# Editing a minibinder against a bacterial tetratricopeptide repeat protein

The surface this binder covered was mostly helical, a stretch of a bacterial tetratricopeptide repeat protein where aliphatic and aromatic side chains lay among charged ones. The binder was a 76-residue helical miniprotein. All structures and effects described here came from a prediction model, and real binding may differ.

Target sequence: MERQDLVLLMEAGYVYMGMGRFDEAREVFEGISVLSPASEIPLVALGTVFFATKQFERAVAFYKKALALKGDSSFARAYLGEALLFKGKKSEGIKELEKASLLDPSGTAGEFARSLMEAVKNGFVPPTKESHA

Starting binder: MSDERKADLPSGINLWFYLSVHPGDSAMDAIASFAEDHGPEEALEVVRETLDELPDDATLDEIAEAIVEALEEAQR

Backbone model:
């Protein structure tokens, strides 16, 4: 499988996510994870599918699997932090967001982490716990 | 603030992350709306053509705006 083909599939998965077609996005990202088992990228994407469908425990599991492959992934750290907040694990979530901020001082993942930490400081409380999907 | 540029996006993943966490800009909504009518492959083709035309120092905001403009034009 050529790298360009994997990039094209990842992009299709993100478009399905944007369309709200979460089962199709999941199937695409699962396929990529089988084809590229050493890459953390499809595992992070799978986590975002489960997060979008409010399956926060599963999202956390996938972000941790991604970190097992690439421990310095700022995207995985930021997303893990977010999912932990939504699970009600505030202290653990903030710890991961701080790590993402340090790993990515000027990029998108770090900016997301800092914005979310600021929201929590200003009283953001994640909404109702997991819905069943 | 994010200072990422087109040149900083080796696989485009930062672009898609950016589009997914900045919902106040309608870029992801425009991509999804276009994909509903034309399919996800056609939407991606417009996005890639737009990216190819932009300079390497284009910001993520400039990229997002160019994508919206290109999708609107392609729907006319």

At the start, the binder's first helix lay against target residues including Y14, I41, F75 and T108, while its second and third helices covered the area around target V15 and M19. Each mutant was made from the working design, meaning the best so far, and compared with it. Edits always refer to the binder.

1. The opening mutant was E4K+F17K. In the first helix, binder E4 had touched target G107 and hydrogen-bonded to T108, while F17 had rested against target F75, Y79, T108, A109 and F112. Computed binding went down sharply, and no reliable pose emerged. Placing a charged lysine among aromatic rings was probably costly, though the charge reversal at position 4 could also have contributed.

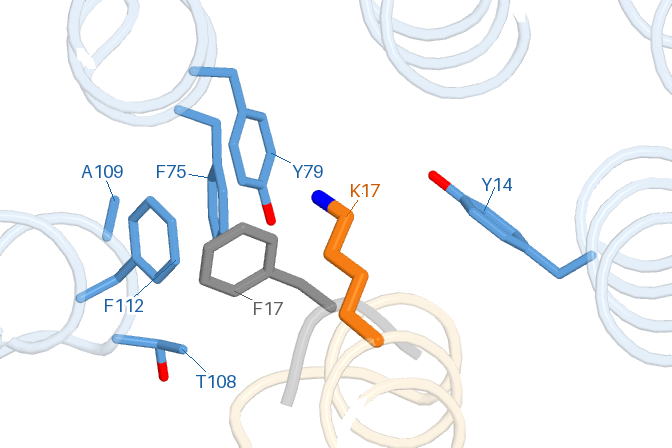
F17K near target F75, Y79 and F112, with the old side chain in gray, the new one in orange and target residues in blue. Each close-up shows one of several predicted models, with close polar atoms joined by dashes; the description keeps to bonds found in a majority of the models.

2. I13Q replaced a first-helix isoleucine that had leaned on target I41. The mutant ranked better and became the working design. Glutamine kept that contact and also reached target F75, perhaps because its longer, unbranched side chain could span the two while leaving its amide exposed to water.

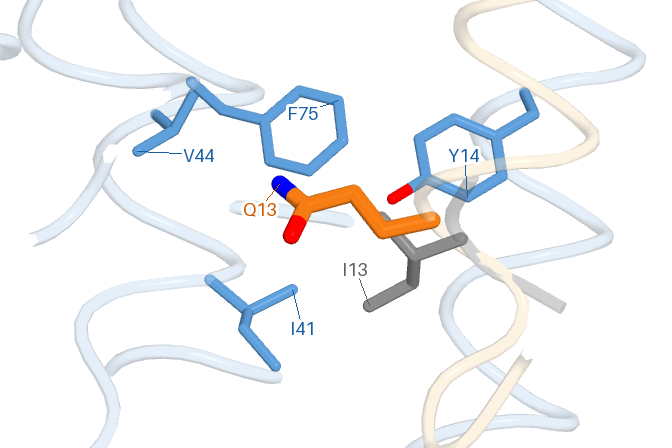
I13Q with target Y14, I41, V44 and F75.

3. Next came P10D, at a first-helix proline that had only grazed target R3 and V7. The predicted gain was large, and the edit was kept. The binder shifted: its L9 met target V7 and its N14 hydrogen-bonded to T108, while contacts with target G107, A109 and F112 were lost from binder E4, F17 and V21, respectively. D10 itself sat near the like-charged target E40, which hardly explained an improvement. Removing proline may have let the helix settle differently.

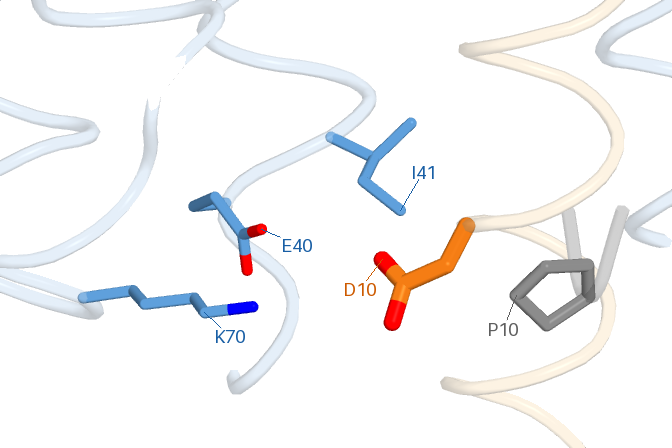
P10D near target E40, I41 and K70, with the old binder superimposed on the new pose.

4. F17M+A35L changed the phenylalanine lying against target F75, Y79, T108 and F112, along with a second-helix alanine that touched target M19. Predicted binding was greatly reduced, with no dependable placement of the binder. Both replacements were hydrophobic, so shape was the likelier problem: methionine lacks a flat ring, and leucine needs more room than alanine. Either could have been responsible.

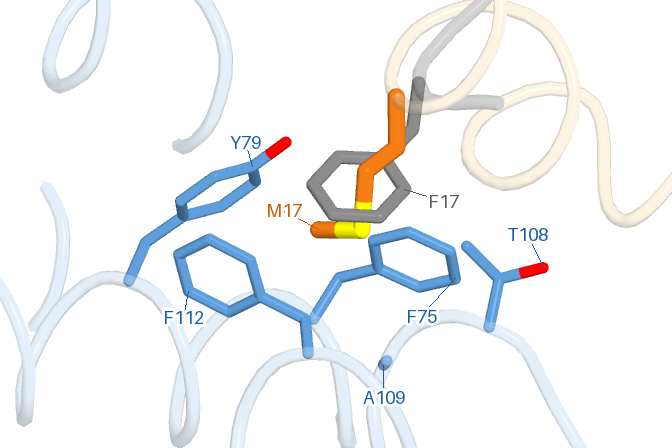
F17M beside target F75, Y79, T108, A109 and F112.

5. In G12F+L44H, the first-helix glycine had been just within reach of target Y14, and the third-helix leucine had covered target E11, A12 and V15. This mutant ranked far worse and gave no convincing complex. A phenyl ring may not have fitted where glycine had been, or the more polar histidine may have been a poor substitute on a largely nonpolar patch.

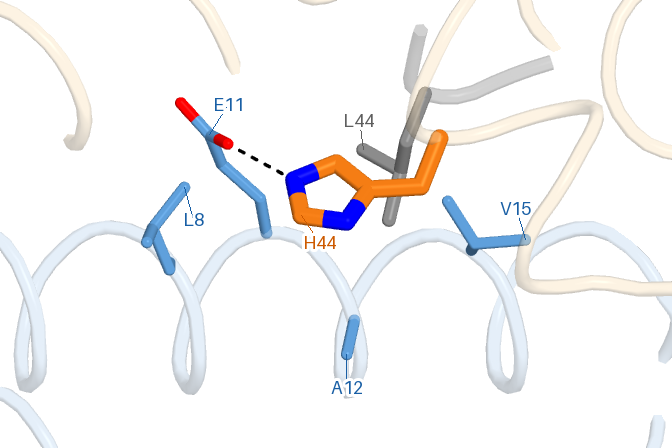
L44H with target L8, E11, A12 and V15.

6. N14W+A35I enlarged two binder residues. N14 had touched target F75 and hydrogen-bonded to T108, and A35 had sat against target M19. The result was a heavy predicted loss, and the model could not place the binder with confidence. Crowding at either site was plausible, but the pair could not show which mattered.

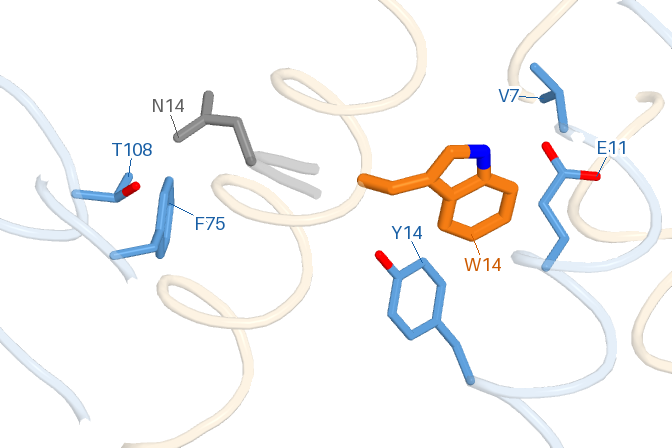
N14W, overlaid on the earlier design's pose, near target Y14, F75 and T108.

7. R5L+N14I put aliphatic side chains at two first-helix positions. R5 had made no lasting target contact, while N14 had its contact with target F75 and its hydrogen bond to T108. The pair was expected to enhance affinity, and both edits were carried forward. L5 settled against target R3 and L6, and I14 stayed on F75 without the hydrogen bond. Binder M1 and D8 picked up target S39 and V7, and binder K6 came near the like-charged target K70. Meanwhile, binder L9 left V7, and R48 lost a hydrogen bond to the backbone of target L8. Extra nonpolar burial probably helped, although neither edit could be credited alone.

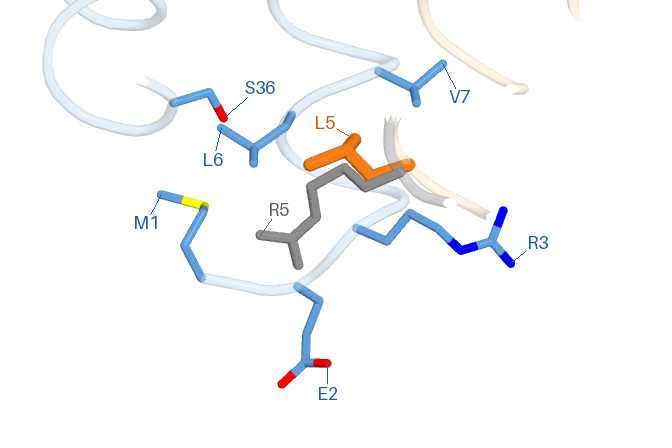
R5L near target R3, L6, V7 and S36.

8. The edits in E4N+P40K were far apart in sequence. Binder E4 by then lay against target R3, and P40, in the third helix, touched target Y16 and M19. Computed binding fell steeply, leaving no trustworthy pose. A long, charged lysine may have suited the compact proline's site poorly, and asparagine removed a negative charge beside an arginine.

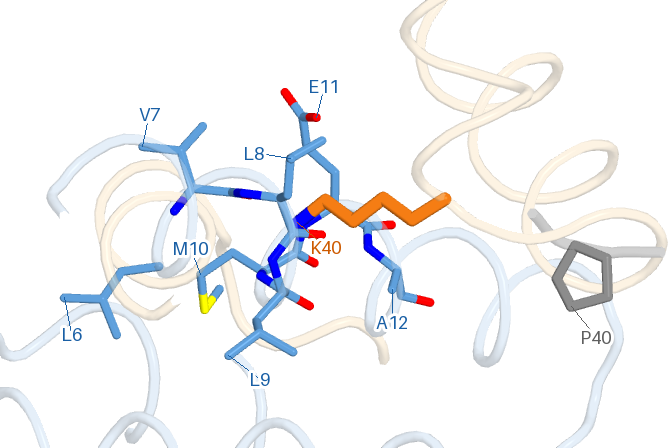
P40K, superimposed on the earlier design's pose, with target L6 through A12.

9. M1K altered the binder's first residue, which had touched target S39 from the loop at the chain's end. The mutant ranked worse. Lysine found no stable contact, and the loss came despite a new salt bridge from binder K6 to target E40 and the return of binder L9 to V7. Methionine may have offered useful packing even at this outlying position.

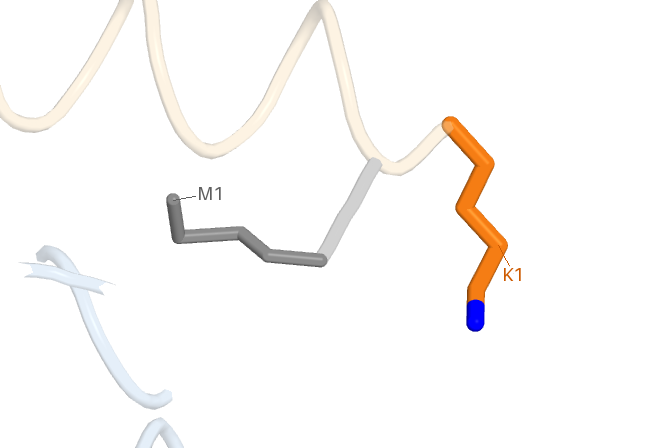
M1K, with the old binder laid over the new pose and no target residue near enough to draw.

10. D10Q+I14V neutralized the aspartate near target E40 and shortened the isoleucine on target F75. Predicted binding was essentially unchanged, so the working design stayed as it was. Q10 and binder L9 both touched target I41, V14 still reached F75, and binder K6 moved away from target K70. Unless the edits offset each other, this suggested that the earlier gain at position 10 owed more to losing proline than to acquiring a charge.

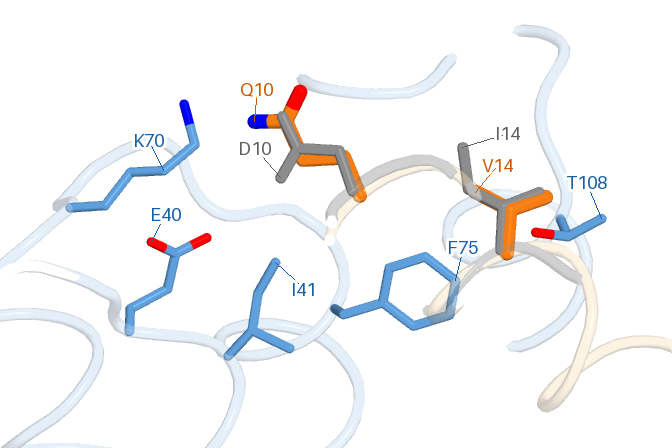
D10Q+I14V with target E40, I41, K70, F75 and T108.

11. F17L changed only the binder ring that sat among target F75, Y79, T108 and F112. It was expected to reduce affinity greatly, and no credible pose was found. Leucine preserved hydrophobicity, so the site apparently depended on phenylalanine's reach or its flat aromatic face.

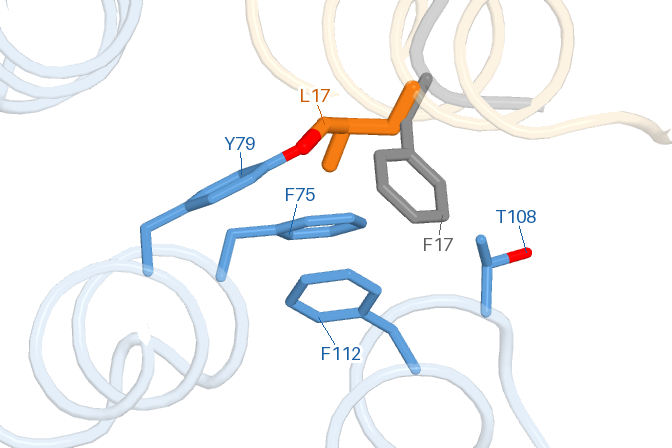
F17L among target F75, Y79, T108 and F112.

12. With L5D, an acid replaced the leucine resting on target R3 and L6. Computed binding dropped a long way. D5 still touched R3 but no longer L6. Binder E4 also lost R3, and binder L9 took over from D8 at target V7. A neighboring arginine might have seemed a good partner for aspartate, but nonpolar contact appeared to matter more here.

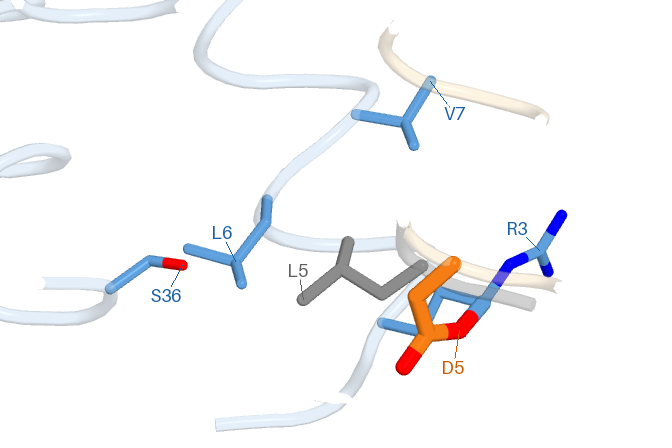
L5D beside target R3, L6, V7 and S36.

13. L5F+A35E put a ring in place of that same leucine on target R3 and L6, and a charge in place of the alanine on target M19. The mutant ranked far below the working design, and its position on the target was uncertain. Glutamate may have been too large and polar beside M19, so the result could not establish whether position 5 accepted phenylalanine.

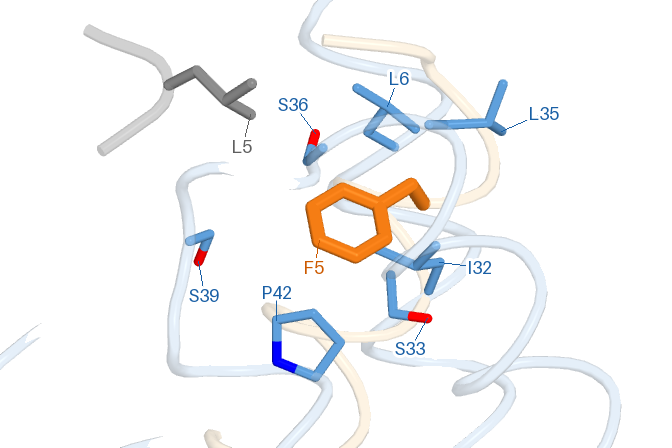
L5F, laid onto the earlier design's pose, near target L6, L35, S36 and S39.

14. W16Y exchanged one aromatic for another in the first helix, where tryptophan had lain across target E11, Y14 and V15. A large predicted loss followed, with no reliable complex. Tyrosine's smaller ring probably could not cover the same surface as the broad indole.

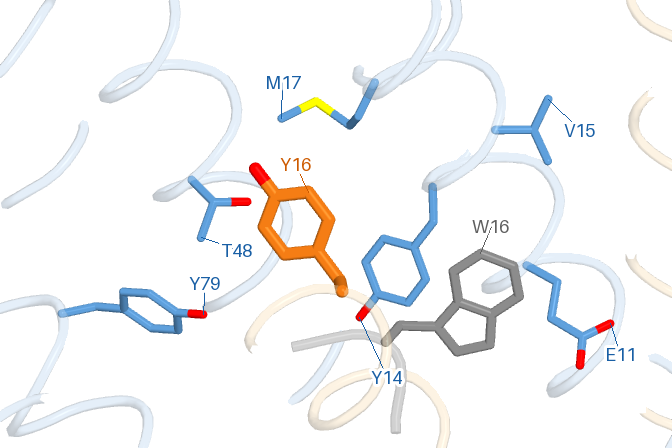
W16Y with target E11, Y14, V15 and nearby residues.

15. M1R+F17I combined edits at the methionine touching target S39 and the phenylalanine against target F75, Y79, T108 and F112. Predicted binding was much reduced, and the model settled on no convincing arrangement. Both edits echoed earlier losses, a positive side chain at position 1 and an aliphatic one at 17, so both may have contributed.

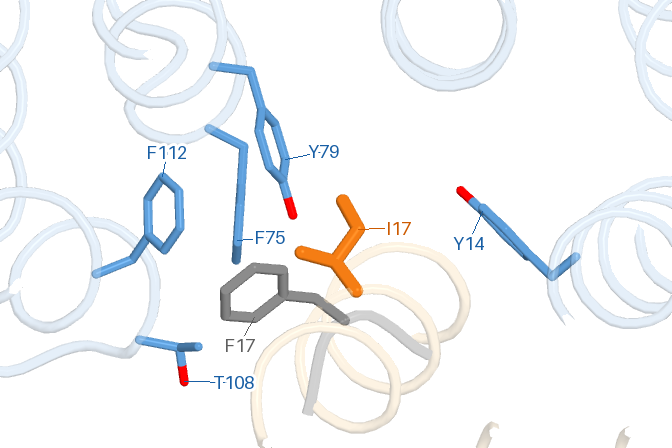
F17I near target Y14, F75, Y79, T108 and F112.

16. W16F+R48K made two conservative substitutions. W16 had covered target E11, Y14 and V15, while R48, in the third helix, had touched target L8 and formed a salt bridge with E11. The pair ranked far worse, without a dependable pose. A smaller ring at 16 was again a likely cause, though lysine may also have failed to reproduce arginine's reach and geometry.

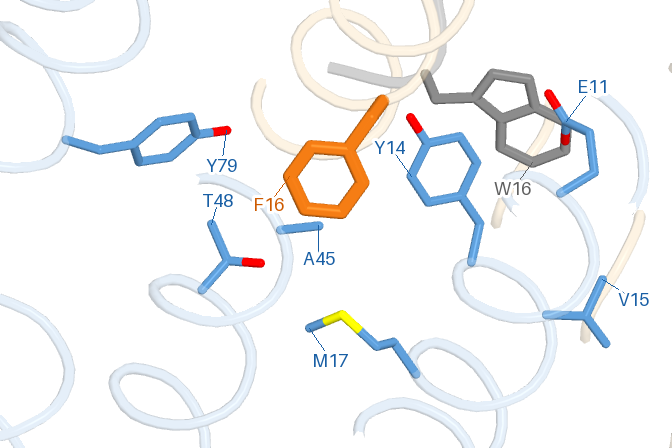
W16F with target E11, Y14, V15 and their surroundings.

17. D8Y replaced a first-helix aspartate that had formed a salt bridge with target R3 and touched V7. Computed binding went far down, and the binder could not be placed reliably. The edit removed a charge partner and added bulk, either of which could have disturbed this end of the interface.

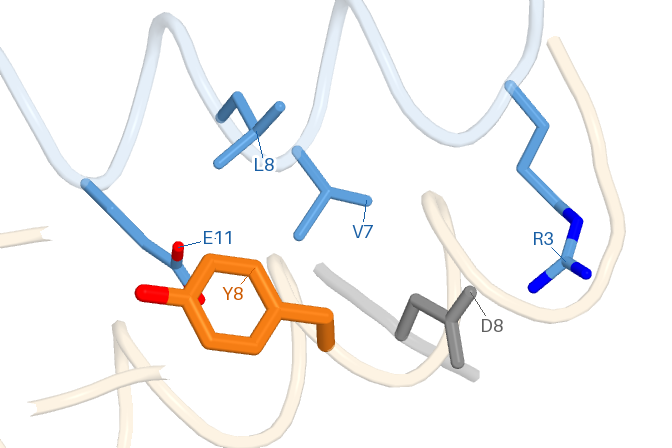
D8Y, overlaid on the earlier design's pose, with target R3, V7, L8 and E11.

18. F17I was then made by itself, at the ring contacting target F75, Y79, T108 and F112. The predicted loss was large. Isoleucine held on to F75 and Y79 but missed T108 and F112, consistent with a side chain too short for the site. New contacts from binder K6, L9 and D10 to target E40, V7 and I41, respectively, did not compensate.

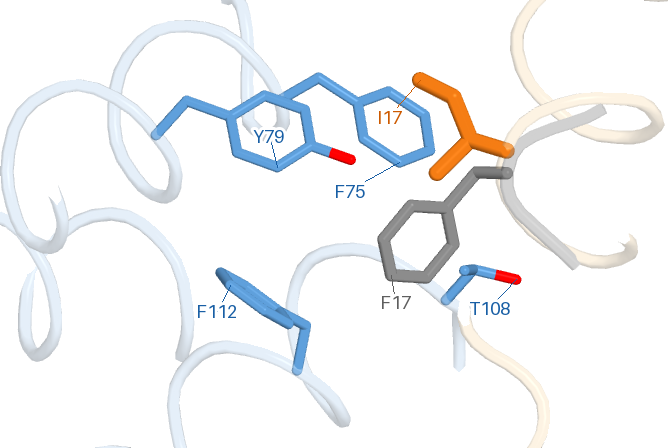
F17I against target F75, Y79, T108 and F112.

19. A35Q lengthened the second-helix alanine that rested on target M19. It was expected to reduce affinity severely and yielded no trustworthy pose. Leucine, isoleucine and glutamate here had all appeared in losing pairs, but this edit stood alone. The simplest reading of them all was that the helix lay too close to the target for a larger side chain.

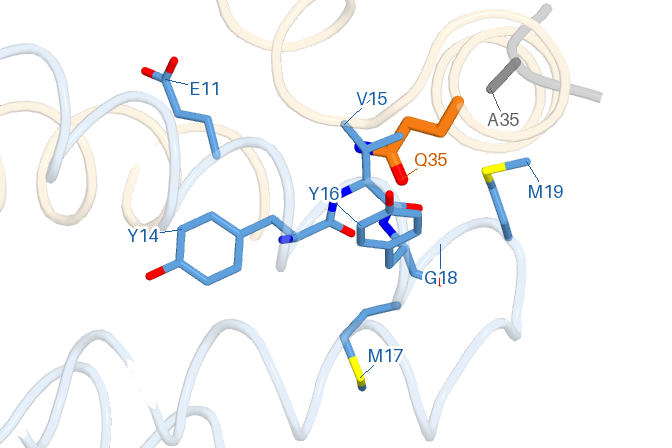
A35Q, superimposed on the earlier design's pose, near target V15, Y16, G18 and M19.

The best design overall was the one reached at mutant 7, carrying R5L+P10D+I13Q+N14I. It ranked far better than the starting binder, and its interface was predicted with confidence.

Final binder: MSDELKADLDSGQILWFYLSVHPGDSAMDAIASFAEDHGPEEALEVVRETLDELPDDATLDEIAEAIVEALEEAQR

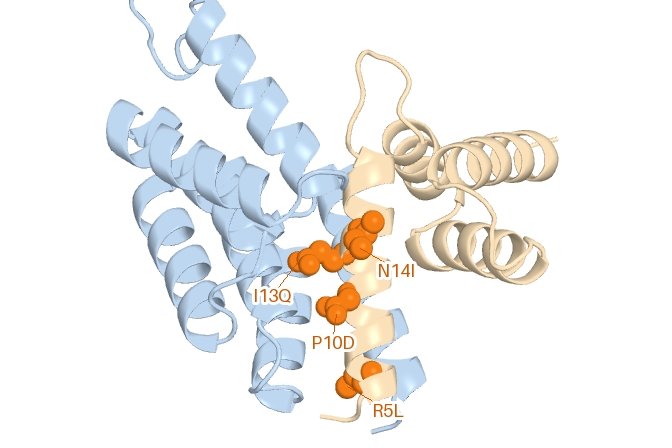
The final complex, with the target in pale blue, the binder in pale orange and the side chains changed from the start as orange spheres.

Against this target, the predictions favored two large aromatics on the binder's first helix: tryptophan at 16 over target E11, Y14 and V15, and phenylalanine at 17 among target F75, Y79, T108 and F112. Earlier in the chain, they favored leucine at 5 against target R3 and L6, aspartate at 8 paired with R3, and methionine over lysine at 1. Glutamine at 13 spanned target I41 and F75, with a modest aliphatic residue at 14 beside it. Position 10 appeared to accept aspartate or glutamine.

On the other helices, the predictions favored keeping alanine at 35 against target M19. Binder P40, L44 and R48 also stayed in the interface, but they were edited only in pairs, so their individual importance remained uncertain. The choices to avoid, by these predictions, were smaller rings at 16, nonaromatic residues at 17, aspartate at 5, tyrosine at 8, proline at 10 and added bulk at 35.